# Fitting a nanobody to a gamma-glutamylcyclotransferase

Our target is a gamma-glutamylcyclotransferase from the stink bug subfamily Pentatominae, or possibly one domain of it: MARKKKYLYFAYCVNMLSSRMECCVDKNIVRKGHAKLDGYKLLFGSYNEEWEGCLPTIAKSCCSDDVVWGVLWEVDESVKPRLDRLQGVGNKIYEQCEVEVNVFKSSSAARAMTYRLAKRPLSPILYRDLHPRLRYRPSKLYLEEMVKGAAESGLPTFYLKKLKNIAHNGYGKGTGEISVAIL

Our starting binder is a nanobody of 122 residues: QVQLQESGGGSVQAGGSLTLSCAASGYGGILAVTGWFRQAPGKENEGVAAIATVTGFTTYADSVKGRFTISRDNAKDTVYLRMNSLKPEDTAIYYCASGLFFRLSLGGYKYWGQGTQVTVSS

Computed backbone of the complex, before any changes:
């Protein structure tokens, strides 16, 4: 009984894309739908060399109208170490946390596990006295994959537009043409 | 930094077989996917096969399905491409690559090998 425990994972990052979850976590992963996390905002921090840009996180917002949409995955506890590895928990990139989400077209909230950056990103307020060029931005490549996952899962059109409008750093020529010749 | 080294290329007659190897060393990040790509003379790079490091899930280009098999030896950090029923149109430089996405497109593959030549005579 304990070995067949399952839990809900709320994904708001590139893990919204089913092919990524299937390849890296569980080939039989089950999507339970999509949901919104009220009172939270999406932020970017912690530069990642593989993605060549900052990684997403969530934080509680002072604005009650802020919301983060995402995908709910049903995850077997036996594959949780794979998901933790994908999120870099062992290297203290992300840490686990629990949130309460409102399931789309459901009358009930659900408790879900999710991940947030272990190092708190500087807020825009903390950057007031910094040079304007010092900004936490995702790579173009990362953002495009987030948008693909959000679209695949049928997140609301207004939220897709919000994601597409996130400023990125322009980096993300993930074409192999230059990399193949040099590597 | 991840470094990739291909081996196993060579010349064979049509209908023959070859197995390519891609050995990985130098662990700097999460290697989610290993893929094989090829570039024939005068043609664009194309994806051939990919394998997910953790789950072992595989995908193939339509042109090689049923003939090529990608596999991984976790103990040796080595990925193989077994190529059977080879055709002259399989002649190309074959590259292994490690990347972020489970797909056959070039985007998101961060680390690349130097390539190994496969020549198939009719």
């Amino acid at each position: 009984m304990a070995r067949k425990k399952k839990y809900l994972y709320f994904a708001y990052c590139v893990n919204m894309l089913s092919s990524r979850m299937e390849c890296c976590v569980d080939k039989n992963i089950v999507r339970k739908g999509h949901a919104k996390l009220d009172g939270y905002k999406l932020l970017f921090g912690s530069y990642n060399e593989e993605w060549e840009g900052c990684l997403p996180t969530i934080a509680k917002s002072c604005c009650s109208d802020d919301v983060v949409w995402g995908v709910l995955w049903e995850v077997d506890e036996s594959v949780k170490p794979r998901l933790d590895r994908l999120q870099g928990v062992g290297n203290k990139i992300y840490e686990q946390c629990e949130v309460e989400v409102n399931v789309f077209k459901s009358s009930s909230a659900a408790r879900a596990m999710t991940y947030r950056l272990a190092k708190r990103p500087l807020s825009p307020i903390l950057y007031r006295d910094l040079h304007p060029r010092l900004r936490y931005r995702p790579s173009k490549l990362y953002l495009e994959e987030m948008v693909k996952g959000a679209a695949e899962s049928g997140l609301p059109t207004f939220y897709l537009k919000k994601l597409k409008n996130i400023a990125h750093n322009g980096y993300g020529k993930g074409t192999g043409e230059i990399s193949v010749a040099i590597l | 930094q991840v470094q990739l080294q291909e081996s196993g290329g060579g010349s064979v007659q049509a209908g023959g077989s070859l197995t390519l190897s891609c050995a990985a060393s130098g662990y700097g990040g999460i290697l989610a996917v290993t893929g094989w790509f090829r570039q024939a003379p005068g043609k664009e790079n194309e994806g051939v096969a990919a394998i997910a490091t953790v789950t072992g899930f595989t995908t193939y280009a339509d042109s090689v399905k049923g003939r090529f098999t990608i596999s991984r030896d976790n103990a040796k950090d080595t990925v193989y491409l077994r190529m059977n029923s080879l055709k002259p149109e399989d002649t190309a430089i074959y590259y292994c690559a490690s990347g972020l996405f489970f797909r056959l497109s070039l985007g998101g593959y961060k680390y690349w090998g130097q390539g190994t030549q496969v020549t198939v005579s009719s």

Let's get our bearings on the target. The site includes a largely helical stretch from S19 to V25, with C23 and C24 near its end, followed by the loop residues D26 and K27. A second loop supplies E49, E50 and W51, and helices contribute V14, R82, L141, E145, K148 and I178. We have, then, a mixture of oily and charged surfaces.

Every structure and outcome here is computed, so binding means predicted interface quality, with no experiment behind it. Residues are numbered sequentially along each chain, without an antibody numbering scheme. A script picks the swaps, always in the binder, and we compare each variant with the best so far, the working design. We begin with a nanobody that the model cannot place reliably on the target.

## 1. F57A

Introducing F57A into CDR2 greatly increases the predicted affinity. The nanobody now settles into a definite position, with its A57 against the target's K27. We have no trustworthy view of the old phenylalanine, but its ring may have been too bulky here, where a methyl group can rest beside the lysine. We keep the swap.

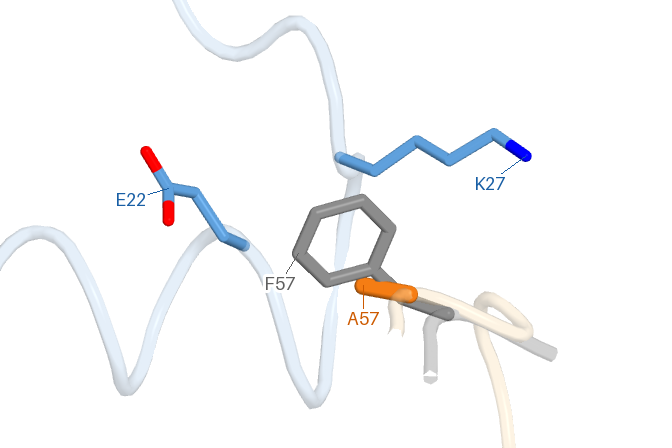
F57A near target E22 and K27, with the old side chain in gray, the new one in orange and target residues in blue. In every panel, a dashed line is a polar contact in that particular model; the description keeps to bonds found in a majority of the models.

## 2. A32P

The A32P variant, altered in CDR1, appears in the model to have higher affinity than the working design. The alanine only grazes the target's C23 and C24, whereas the proline sits firmly against C24. Its nonpolar ring suits a cysteine neighbor and may also stiffen the loop. P32 comes with us.

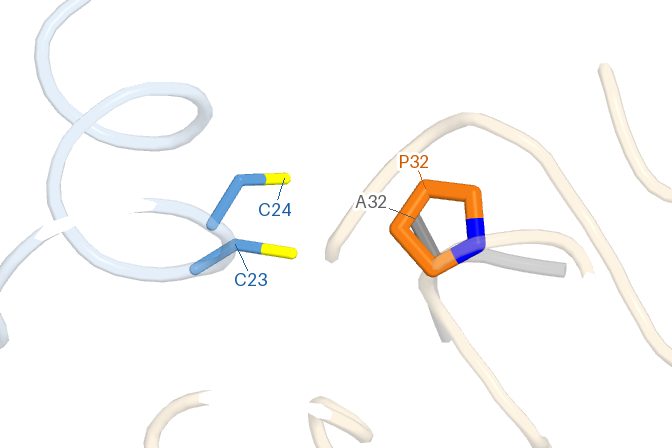
A32P with target C23 and C24.

## 3. F102Y and G108V

With F102Y and G108V, both in CDR3, the binder should hold the target far less avidly. F102 rests on the target's C23 and G108 has no lasting contact, but after the swaps the whole placement becomes uncertain. The new hydroxyl may lack a partner, or valine may forbid a backbone shape that glycine allows. We cannot separate the two, and we keep neither.

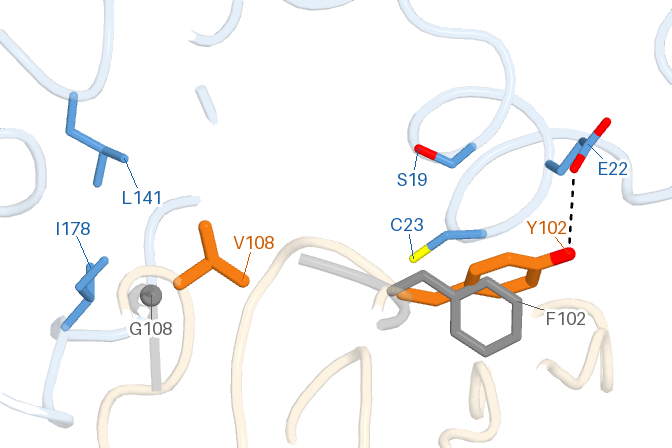
F102Y and G108V with target S19, E22, C23, L141 and I178.

## 4. L100Y and F102L

Following L100Y and F102L in CDR3, predicted binding is enhanced. Where L100 leans only on the target's W51, Y100 lies against E50, W51 and L141. It also hydrogen bonds to the side chain and backbone of E50, while its own backbone bonds to R20. L102 preserves the contact with the target's C23 and adds a backbone-to-backbone hydrogen bond with S19.

Notice that the whole nanobody shifts. Its V33 reaches the target's C23, its Y95 reaches L183, and its F101 leaves L141 and gains V14. The benefit could come from either swap or from this reseating, and both swaps join the working design.

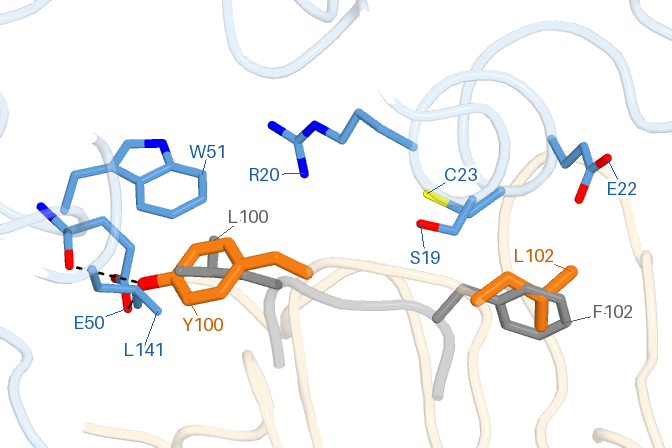
L100Y and F102L with target S19, R20, E22, C23, E50, W51 and L141.

## 5. T55A and F101G

After T55A in CDR2 and F101G in CDR3, the expected affinity is much lower. Look at what is removed. T55 hydrogen bonds to the target backbone at E22 and C23 and lies along C23 to D26, as though capping the helix. F101 nestles among the target's V14, L17, R20, W51 and E145. Without that hydroxyl and that ring, the model finds no dependable arrangement. Either loss might be enough, and both original residues stay.

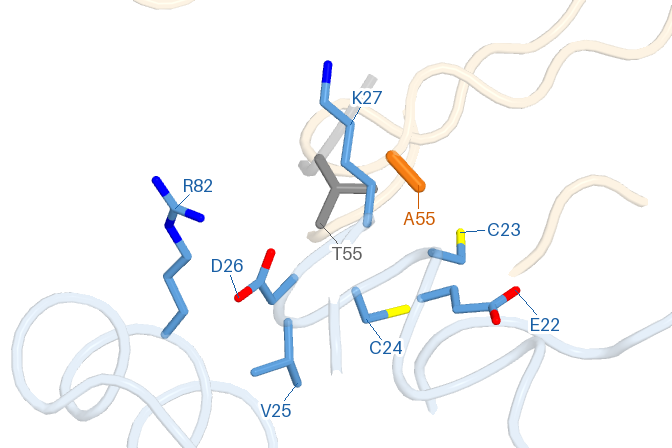
T55A beside the target stretch from E22 to K27, and R82.

## 6. V54R and L106H

In terms of predicted binding, V54R in CDR2 with L106H in CDR3 is a long step backward. V54 touches the target's C24 and R82, and L106 touches E177, but the variant has no reliable position. An arginine at 54 could crowd C24 and repel R82, though the histidine may share the blame. We set the pair aside.

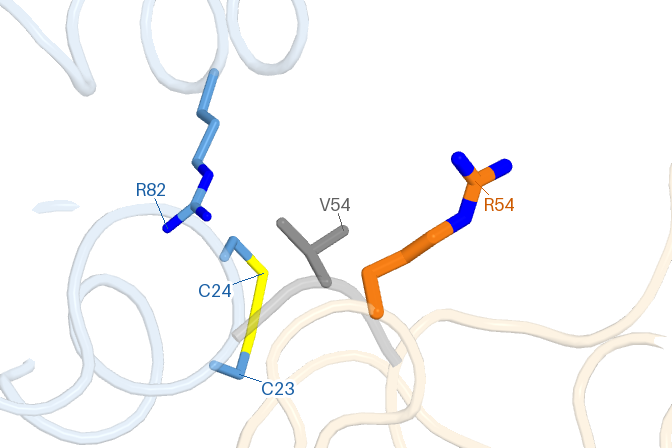
V54R laid onto the earlier design's pose, with target C23, C24 and R82.

## 7. P32Y and F101Y

Introducing P32Y in CDR1 and F101Y in CDR3 sharply decreases the computed affinity. P32 by now contacts both C23 and C24 on the target, and F101 occupies the hollow by V14, L17 and W51. With the tyrosines, the docking becomes doubtful. One may be too large for the cysteine surface, and the other may bury a hydroxyl among oily groups. Neither is carried forward.

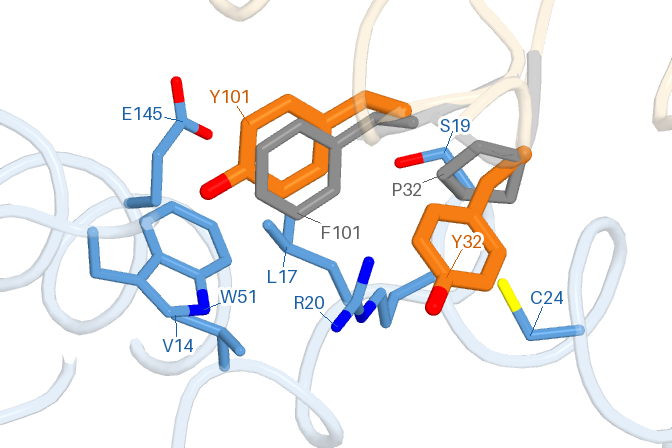
F101Y and P32Y laid onto the earlier design's pose, with target V14, L17, S19, R20, C24, W51 and E145.

## 8. F101K

The F101K variant's predicted affinity looks far lower than the working design's. Here a single CDR3 swap is enough to unsettle the complex, so we can point to position 101. You might expect lysine to pair with the target's E145, but the phenylalanine's other neighbors are the hydrophobic V14, L17 and W51 and the positive R20. That setting probably suits a flat, nonpolar ring much better than a charge. F101 stays.

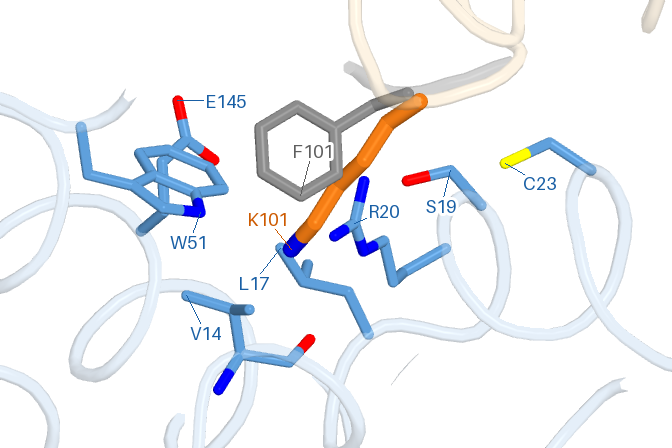
F101K laid onto the earlier design's pose, with target V14, L17, S19, R20, C23, W51 and E145.

## 9. Y100D

Next door, Y100D is expected to make the binder grip much less avidly. The tyrosine's contacts with the target's R20, E50, W51 and L141 give way to a complex the model cannot pin down. Aspartate offers little surface to W51 and L141, and it would bring a negative charge close to E50. Both effects may matter, and we retain the tyrosine.

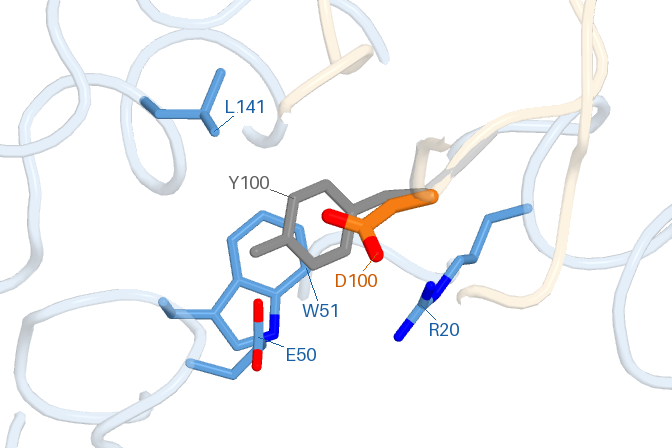
Y100D laid onto the earlier design's pose, with target R20, E50, W51 and L141.

## 10. G28S and I30G

With G28S and I30G in CDR1, modelled binding is enhanced. Yet neither position makes a persistent contact with the target, before or after, and the binder's Y95 actually loses touch with the target's L183. The contacts do not explain this gain. Perhaps moving the glycine helps the loop adopt a useful shape. Both swaps enter the working design.

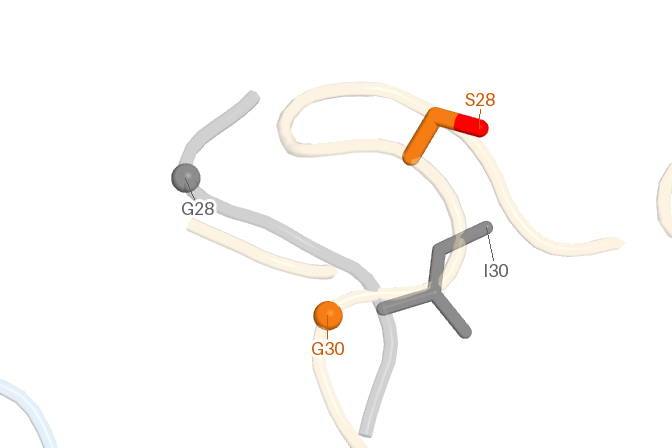
G28S and I30G, with the old binder laid onto the new pose and no target residue near enough to draw.

## 11. V54F and L102H

After V54F in CDR2 and L102H in CDR3, the predicted affinity is far lower. V54 fits against the target's C24 and R82, while L102 covers C23 and bonds to the S19 backbone. The variant cannot be placed with any assurance. Phenylalanine may overfill the valine's space, or histidine may be too polar for the cysteine. We keep the working design.

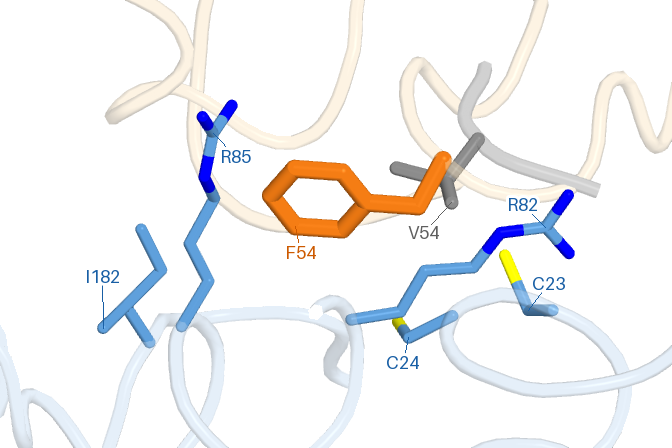
V54F with target C23, C24, R82, R85 and I182.

## 12. Y100F

For computed binding, Y100F in CDR3 is neither a clear gain nor a clear loss. In the current model, the tyrosine's hydroxyl bonds only to the backbone of the target's E50. Phenylalanine gives up that bond but preserves the backbone bond to R20 and the ring's contacts with E50, W51 and L141. The binder's K110 also gains a salt bridge with the target's E52, which may compensate. The hydroxyl seems dispensable, but with nothing gained overall, Y100 remains.

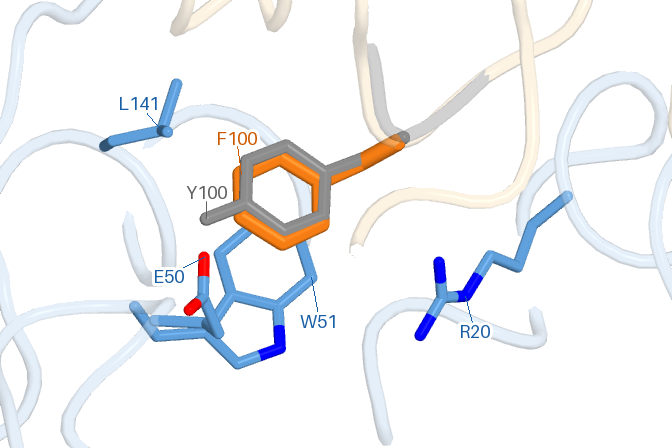
Y100F with target R20, E50, W51 and L141.

## 13. Y27W and K110E

Introducing Y27W in CDR1 and K110E in CDR3 cuts the predicted affinity severely. Y27 has no regular contact with the target, whereas K110 forms a salt bridge with E50 and a hydrogen bond to its backbone. The variant has no convincing binding position. Repulsion between the new glutamate and this acidic loop is the natural suspect, although the tryptophan could disturb CDR1. We drop both.

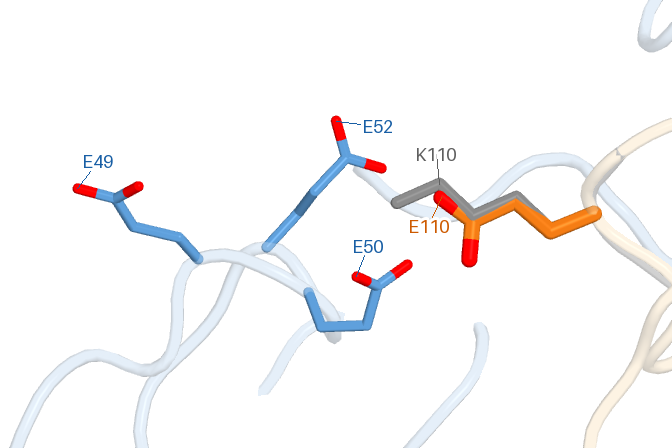
K110E laid onto the earlier design's pose, with target E49, E50 and E52.

## 14. V54L and L102T

The variant with V54L in CDR2 and L102T in CDR3 appears to have much lower modelled affinity. We can no longer trust its placement, including the contacts of position 54 with the target's C24 and R82 and of position 102 with S19 and C23. Even leucine may be too long at 54, or threonine too short and polar at 102. Neither swap is kept.

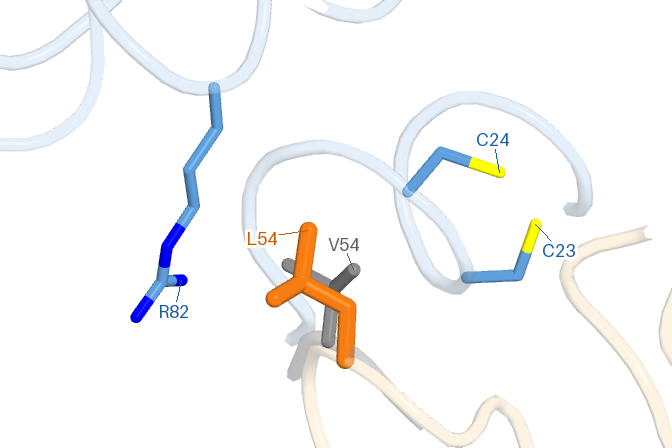
V54L with target C23, C24 and R82.

## 15. Y100G

With Y100G in CDR3, the binder should attach far less avidly than the working design. The tyrosine's contacts with the target's R20, E50, W51 and L141 vanish, and glycine merely brushes T175. The damage spreads: the binder's P32 loses C23, its N45 loses I178 and its F101 loses V14. Set beside the tolerated phenylalanine, this suggests that the ring's bulk helps seat the whole nanobody. We keep Y100.

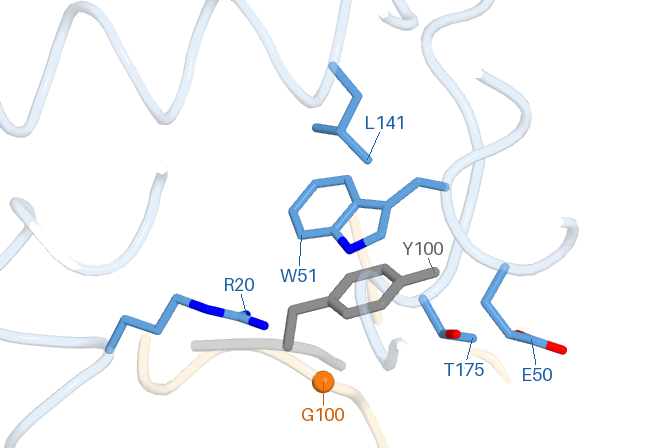
Y100G with target R20, E50, W51, L141 and T175.

## What this target wants from a binder

The best design is variant 10, which carries G28S, I30G, A32P, F57A, L100Y and F102L. Its interface is modelled with confidence, and it is predicted to bind far better than our starting nanobody.

Here is its sequence: QVQLQESGGGSVQAGGSLTLSCAASGYSGGLPVTGWFRQAPGKENEGVAAIATVTGATTYADSVKGRFTISRDNAKDTVYLRMNSLKPEDTAIYYCASGYFLRLSLGGYKYWGQGTQVTVSS

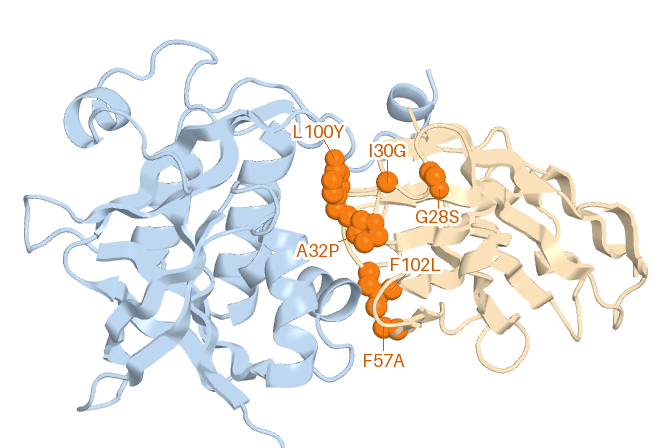
The final complex, with the target in pale blue, the binder in pale orange and side chains that differ from the start as orange spheres.

The predictions favor an aromatic pair in the binder's CDR3: tyrosine or phenylalanine at 100 against the target's E50, W51 and L141, and phenylalanine at 101 among V14, L17, R20 and W51. Leucine at 102 continues this hydrophobic surface onto C23.

Around the target's C23 and C24, they favor compact side chains: the binder's P32, V33, A52 and V54, with the T55 hydroxyl bonding to the target backbone and a small A57 beside K27. At the edges, the binder's K110 and R103 pair with the target's E50 and E145, although R103 is also near the like-charged K148. The CDR1 combination of S28 and G30 seems to help indirectly.

The clearest things to avoid are aspartate or glycine at 100, lysine at 101 and phenylalanine at 57. The predictions also lean against larger residues at 32 and 54, more polar ones at 102, losing the hydroxyl at 55 and an acid at 110, but those swaps are seen only in pairs, so treat them as cautions.